The target is RumA from Bacteroidota, a methyltransferase that modifies a uracil in 23S ribosomal RNA; the sequence here may be just one domain of it.

Target sequence: MKKVFTDDFIATYGTPDVVITDPPREGMHKDVVKQLLKILPKRIVYVSCNSATQARDLSLLSDHYLIKKVQPVDMFPHTQHVENVVLLEGIHV

The starting design is an 87-residue minibinder: QESKIYPFVRRVKINGEEENLIIFIDENYNPLAALFRLKKSIEEFSKIFKSKVFEPLLKELEERPEDFIEIKAAFILSLMGFTYEKI

Structure prediction before any mutation:
């Protein structure tokens, strides 16, 4: 997922308003984070099963986004697998 | 060029306004496990919040499991406090 928001993508689909991302345990690729910071959608919803990589990626976004809501989701109450859903809103909107 | 990932793109109404919604699709996800987890999550949140917003999503997931990605997006947006409508 290295190049998503190309000029061709924007010409075809328009500028993203809301992005939902649910990356693997490694978190988002740095190029994806860079592209998000270039496009600056109004809202990003970040779903993660790995709190460490989510915190890293949120820190990279923190100059342009505020955390508006955090909602843990416990898929299996008797396991250690909890997903965390975070709503980000653009600061300069 | 080798690992092209096509975003799941939808024009939707969020809080009554038309928005371009982009959902990143994980190429390596397990759809059966993901479907089961989503069903359990919707069931639990429907009980906890006693909200009529989640009940239609559960029915839709049971009837059209192939729409999993879109149903998950609607659920997640509802958790974040948004109303969601397909266009």

The site centres on an exposed strand of the target, where V18 and I20 form backbone hydrogen bonds with the binder's second strand. On one side, the binder's strands meet the target's F5, F9 and Y13. On the other, its helices cover the target's V45, V47, V73, M75 and F76.

All structures here are computed, and every effect on binding is a model's judgement of the interface, not a measurement. Each change is made to the working design, the best one so far.

What is the verdict on V9→P, in the binder's first strand?

Prediction: beneficial. Proline lies against the target's F9 and Y13, just as valine did. Elsewhere, binder M80 gains the target's Q71, and binder R37 loses the target's M75. The contacts do not explain the gain, though proline's ring may suit the aromatic surface or stiffen the backbone. P9 joins the working design.

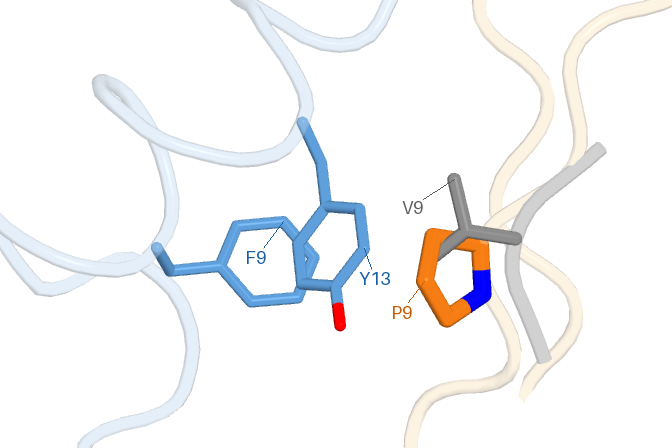
V9→P beside the target's F9 and Y13, with the old side chain gray, the new one orange and target residues blue. Only one of the repeated predictions is pictured each time, with dashes for its possible hydrogen bonds; some don't hold up in repeat predictions, and the text doesn't count them.

Is binding worse or better with F82→D, in a loop near the binder's C-terminus?

Prediction: worse. Phenylalanine rests on the target's R43 and L87. Aspartate forms a salt bridge with R43 but gives up that packing, and an exposed charge pair is probably poor payment for uncovering a leucine. F82 stays.

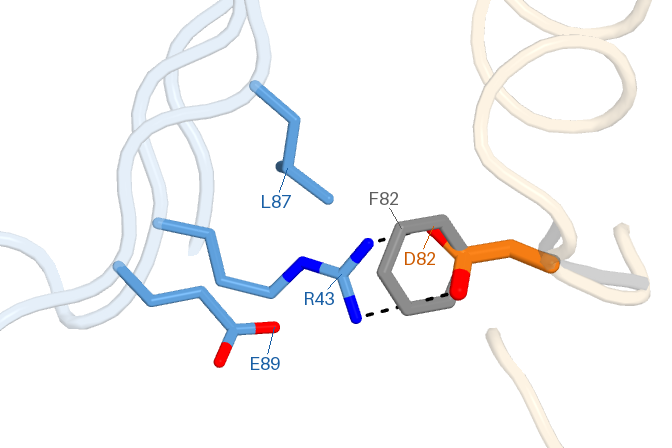
F82→D with the target's R43, L87 and E89.

Does F24→R, in the binder's second strand, improve binding?

Prediction: no, it makes binding worse. Phenylalanine sits among the target's F5, V19, T21 and V32. Arginine keeps T21 and V32 and adds a backbone hydrogen bond with the target's D22, but loses F5 and V19. A charged group seems ill suited to this largely nonpolar hollow.

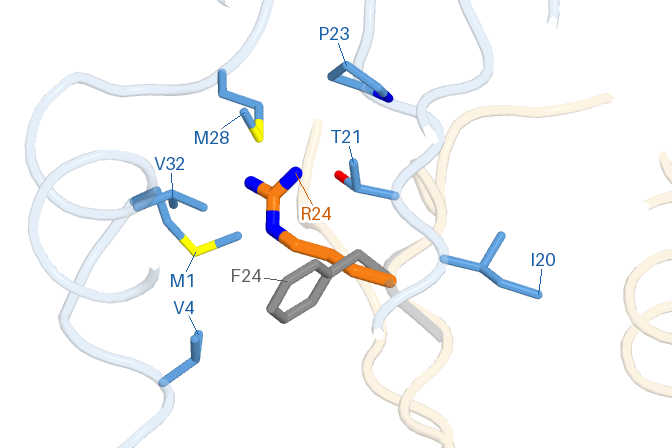
F24→R with target residues including V4, T21 and V32.

Does I22→V, in the same strand, reduce the binder's affinity?

Prediction: no, it raises it. Valine keeps isoleucine's contacts with the target's F9 and P16, along with the backbone bonds to V18 and I20, and also touches F5. Binder N20 now reaches the target's P16 and binder F24 its L36, although binder M80 lets go of the target's Q71. Shedding a carbon may let the strand settle more snugly. The working design now carries V9→P/I22→V.

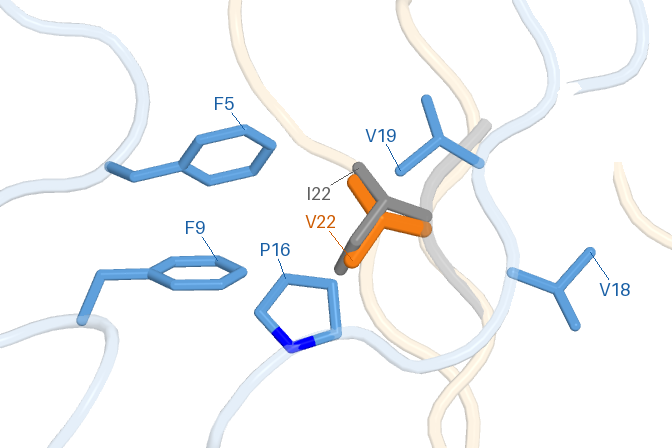
I22→V among the target's F5, F9, P16, V18 and V19.

Would I23→A, the next residue along, count as an affinity-maturing change?

Prediction: no, it erodes affinity. Isoleucine leans on the target's I20, which alanine only grazes. Next door, binder F24 gains a backbone bond with the target's D22 but slips away from V32 and L36. The likely cost is the nonpolar cover lost over the paired strands.

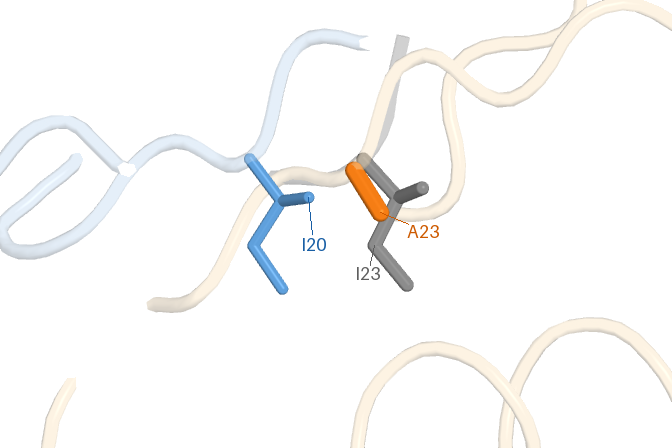
I23→A opposite the target's I20.

What is the verdict on E2→D, in the binder's N-terminal loop?

Prediction: neutral. Glutamate hydrogen-bonds to the backbone of the target's M1, while the shorter aspartate finds no lasting partner. A bond between chain ends, which are often mobile, probably contributes little. The working design keeps E2.

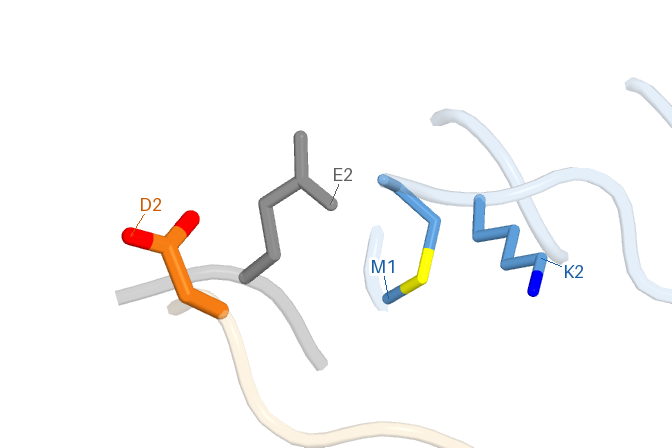
E2→D near the target's M1 and K2.

Is binding worse or better with F24→L, in the second strand?

Prediction: neither; it is about the same. In the working design, phenylalanine touches the target's V4, F5, V19, T21, V32 and L36. Leucine holds only F5, V19 and T21, while new contacts appear nearby, including binder I5 with the target's V4. Unlike arginine, it preserves the packing on F5 and V19, which may be the part that matters. F24 remains.

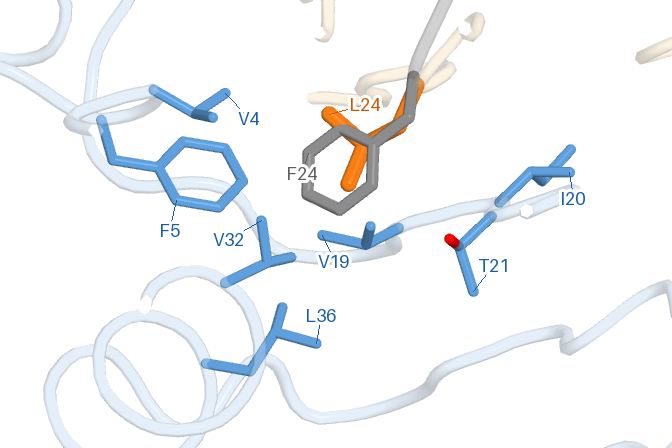
F24→L with target residues including F5, V19, T21, V32 and L36.

Does E19→V, early in the second strand, improve binding?

Prediction: no, it is roughly neutral. Glutamate forms a salt bridge with the target's K42 but also sits close to the like-charged D17. Valine still touches D17 and removes both attraction and repulsion, and binder E17 takes over the bridge to the target's K42. These effects plausibly cancel, and E19 is retained.

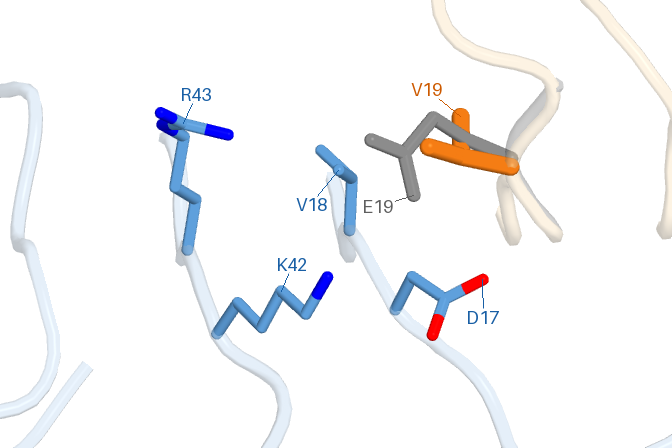
E19→V near the target's D17, V18, K42 and R43.

Does F82→L, in the C-terminal loop, reduce affinity?

Prediction: no, it leaves it about as is. Leucine covers the target's R43 and L87 as phenylalanine does, and binder M80 picks up the target's Q71 and V86. Set beside aspartate, this suggests that the spot needs nonpolar bulk but can do without a ring. With no clear gain, F82 stays.

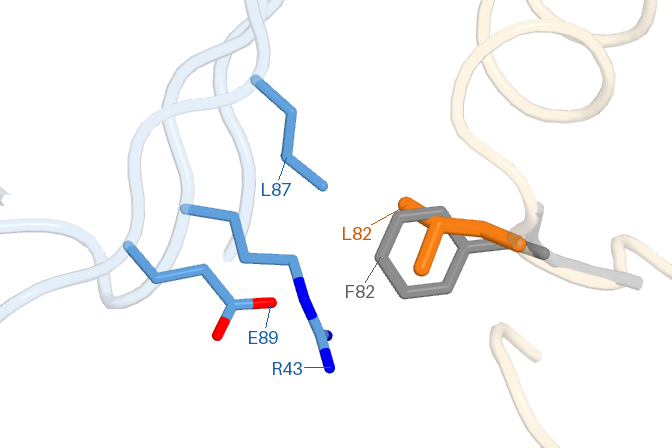
F82→L with the target's R43, L87 and E89.

Would F24→H, in the second strand, mature the binder's affinity?

Prediction: no, it erodes it. Histidine keeps the target's V4 and T21, hydrogen-bonds to T21 and adds a backbone bond with D22. Yet it loses F5, V19, V32 and L36. As with arginine, new polar bonds do not appear to repay the loss of F5 and V19, even when the side chain is still a flat ring.

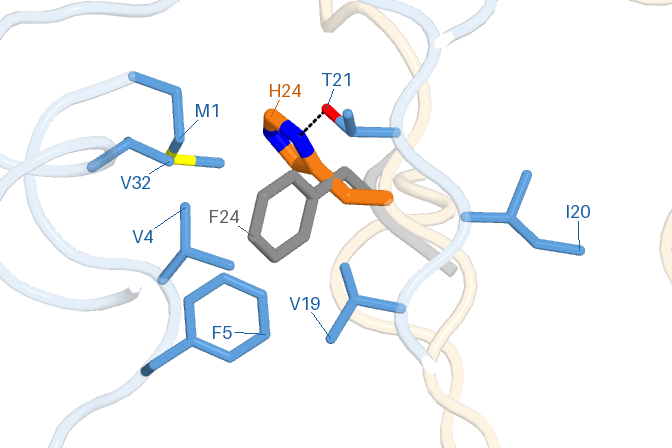
F24→H with target residues including V4, F5, V19 and T21.

What is the verdict on E2→F, in the N-terminal loop?

Prediction: neutral. The hydrogen bond to the backbone of the target's M1 gives way to packing against its H29. A contact at the rim presumably buries too little surface to matter, and the change is not kept.

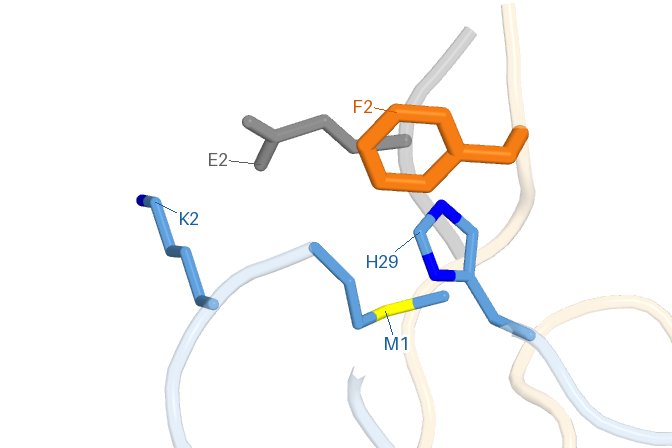
E2→F near the target's M1, K2 and H29.

Is binding worse or better with F24→M, in the second strand?

Prediction: neither; it is essentially unchanged. Like leucine, methionine releases the target's V4, V32 and L36 but holds F5, V19 and T21. That fits the inference that this hollow cares more about nonpolar character than exact shape. The working design keeps F24.

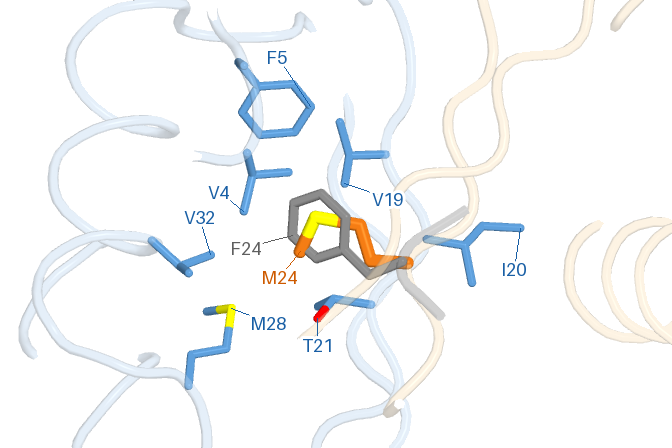
F24→M with target residues including F5, V19, T21 and V32.

Does E2→R, in the N-terminal loop, improve binding?

Prediction: no, it is roughly neutral. Arginine leaves the target's M1 to lie against H29 and hydrogen-bond to it. Acidic, aromatic and basic side chains fare alike here, so binder position 2 seems to bear little of the load. E2 stays.

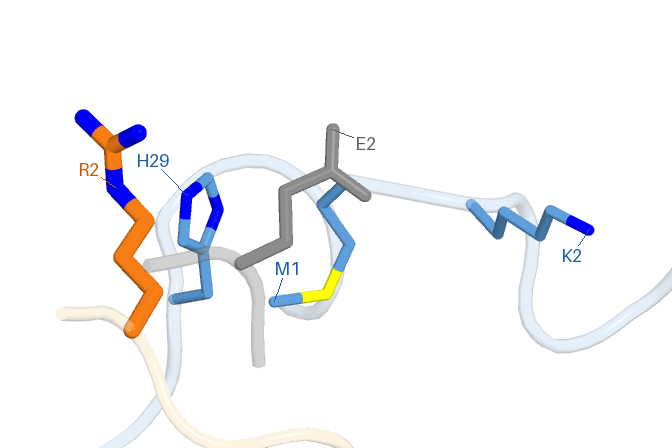
E2→R near the target's M1, K2 and H29.

Does L21→M, in the middle of the second strand, reduce affinity?

Prediction: yes, and by a large margin. Leucine packs against the target's V18 and I20, whereas methionine makes no stable contact with the target and the binder shifts position. Binder P7 loses the target's F9, and binder N20 loses the target's Y13 and P16. In the new pose, binder F75 meets the target's V73 and M75. Leucine's compact, branched shape may hold the strands in place, though with the whole pose altered the cause is hard to pin down. L21 stays.

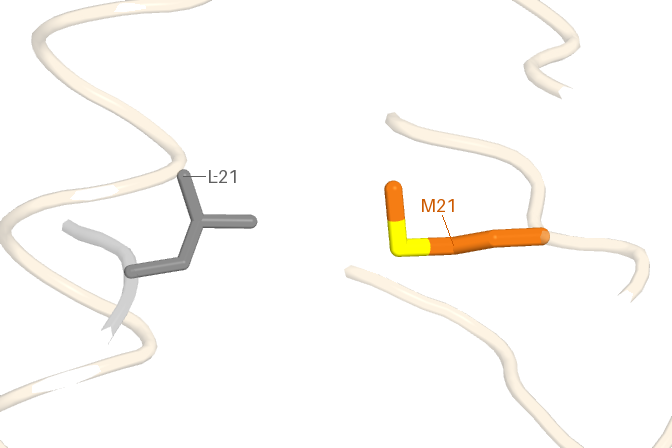
L21→M, with the old binder laid onto the new pose and no target residue close enough to be drawn.

Would I23→K, in the second strand, count as affinity-maturing?

Prediction: no, affinity stays flat. Lysine still packs on the target's I20 and adds a salt bridge with D22, while binder F24 loses the target's L36 and binder S41 the target's M75. Its long hydrocarbon stem probably supplies the cover that alanine lacks. I23 is retained.

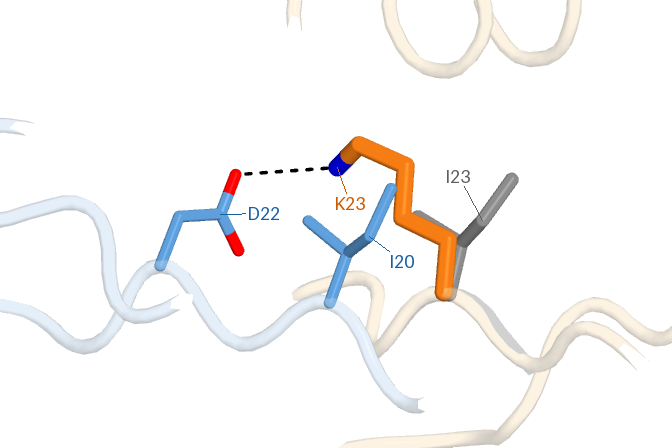
I23→K with the target's I20 and D22.

What is the verdict on V22→Y, in the second strand?

Prediction: detrimental. Tyrosine keeps valine's contacts with the target's F5, F9 and P16 and adds a hydrogen bond to the backbone of G14. However, binder N20 loses the target's Y13 and P16, and binder R37 loses its salt bridge to the target's E83. Since valine also outperforms isoleucine, the likeliest reading is that space here is tight. V22 stays.

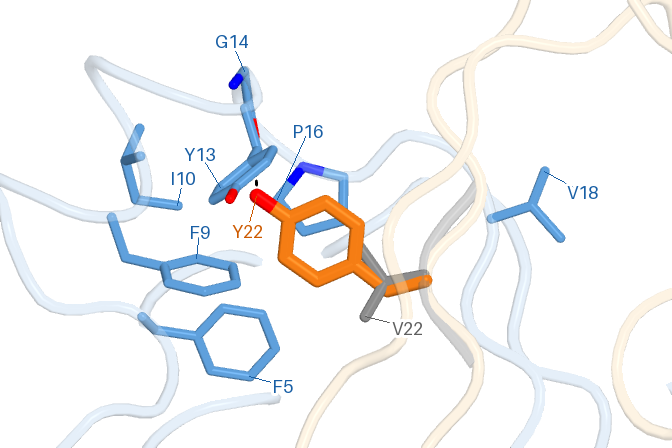
V22→Y with target residues including F5, F9, G14 and P16.

Is binding worse or better with N20→Q, early in the second strand?

Prediction: neither; it is about the same. Asparagine hydrogen-bonds to the backbone of the target's Y13 and T15. Glutamine keeps the Y13 bond and trades the T15 bond for packing on Y13, leaving the P16 contact and the backbone bonds to D17 and V18 intact. Either amide seems to serve, and N20 remains.

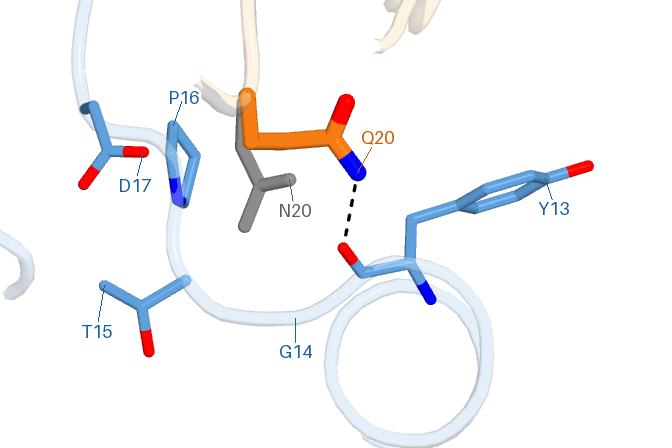
N20→Q beside the target's Y13, G14, T15, P16 and D17.

The best design overall carries V9→P/I22→V. It is predicted to bind better than the starting design, and its interface is modelled with confidence.

Final sequence: QESKIYPFPRRVKINGEEENLVIFIDENYNPLAALFRLKKSIEEFSKIFKSKVFEPLLKELEERPEDFIEIKAAFILSLMGFTYEKI

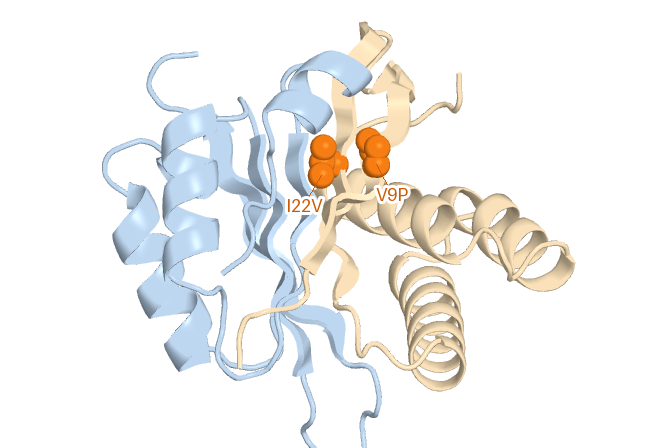
The whole final complex, with the target pale blue, the binder pale orange and the side chains that differ from the start as orange spheres.

What, then, does this target want? The predictions favor a binder strand that pairs with the target's D17 to I20 and carries well-fitted nonpolar side chains. Binder position 21 favors leucine against the target's V18 and I20. Position 22 favors the small valine among the target's F5, F9 and P16. Position 23 needs enough length to cover the target's I20, from isoleucine or lysine, and position 24 needs phenylalanine, leucine or methionine to reach the target's F5 and V19.

Beyond that strand, they favor proline at binder position 9, against the target's F9 and Y13, and phenylalanine or leucine at position 82, over its L87. Binder positions 2, 19 and 20 tolerate the changes tried. The binder's helices also contact the target, but no design tests their side chains.

The changes to avoid in the binder, by these predictions, are methionine at 21 above all, then tyrosine at 22, alanine at 23, arginine or histidine at 24, and aspartate at 82. In these designs, a new hydrogen bond or salt bridge does not rescue a change that spoils the nonpolar fit.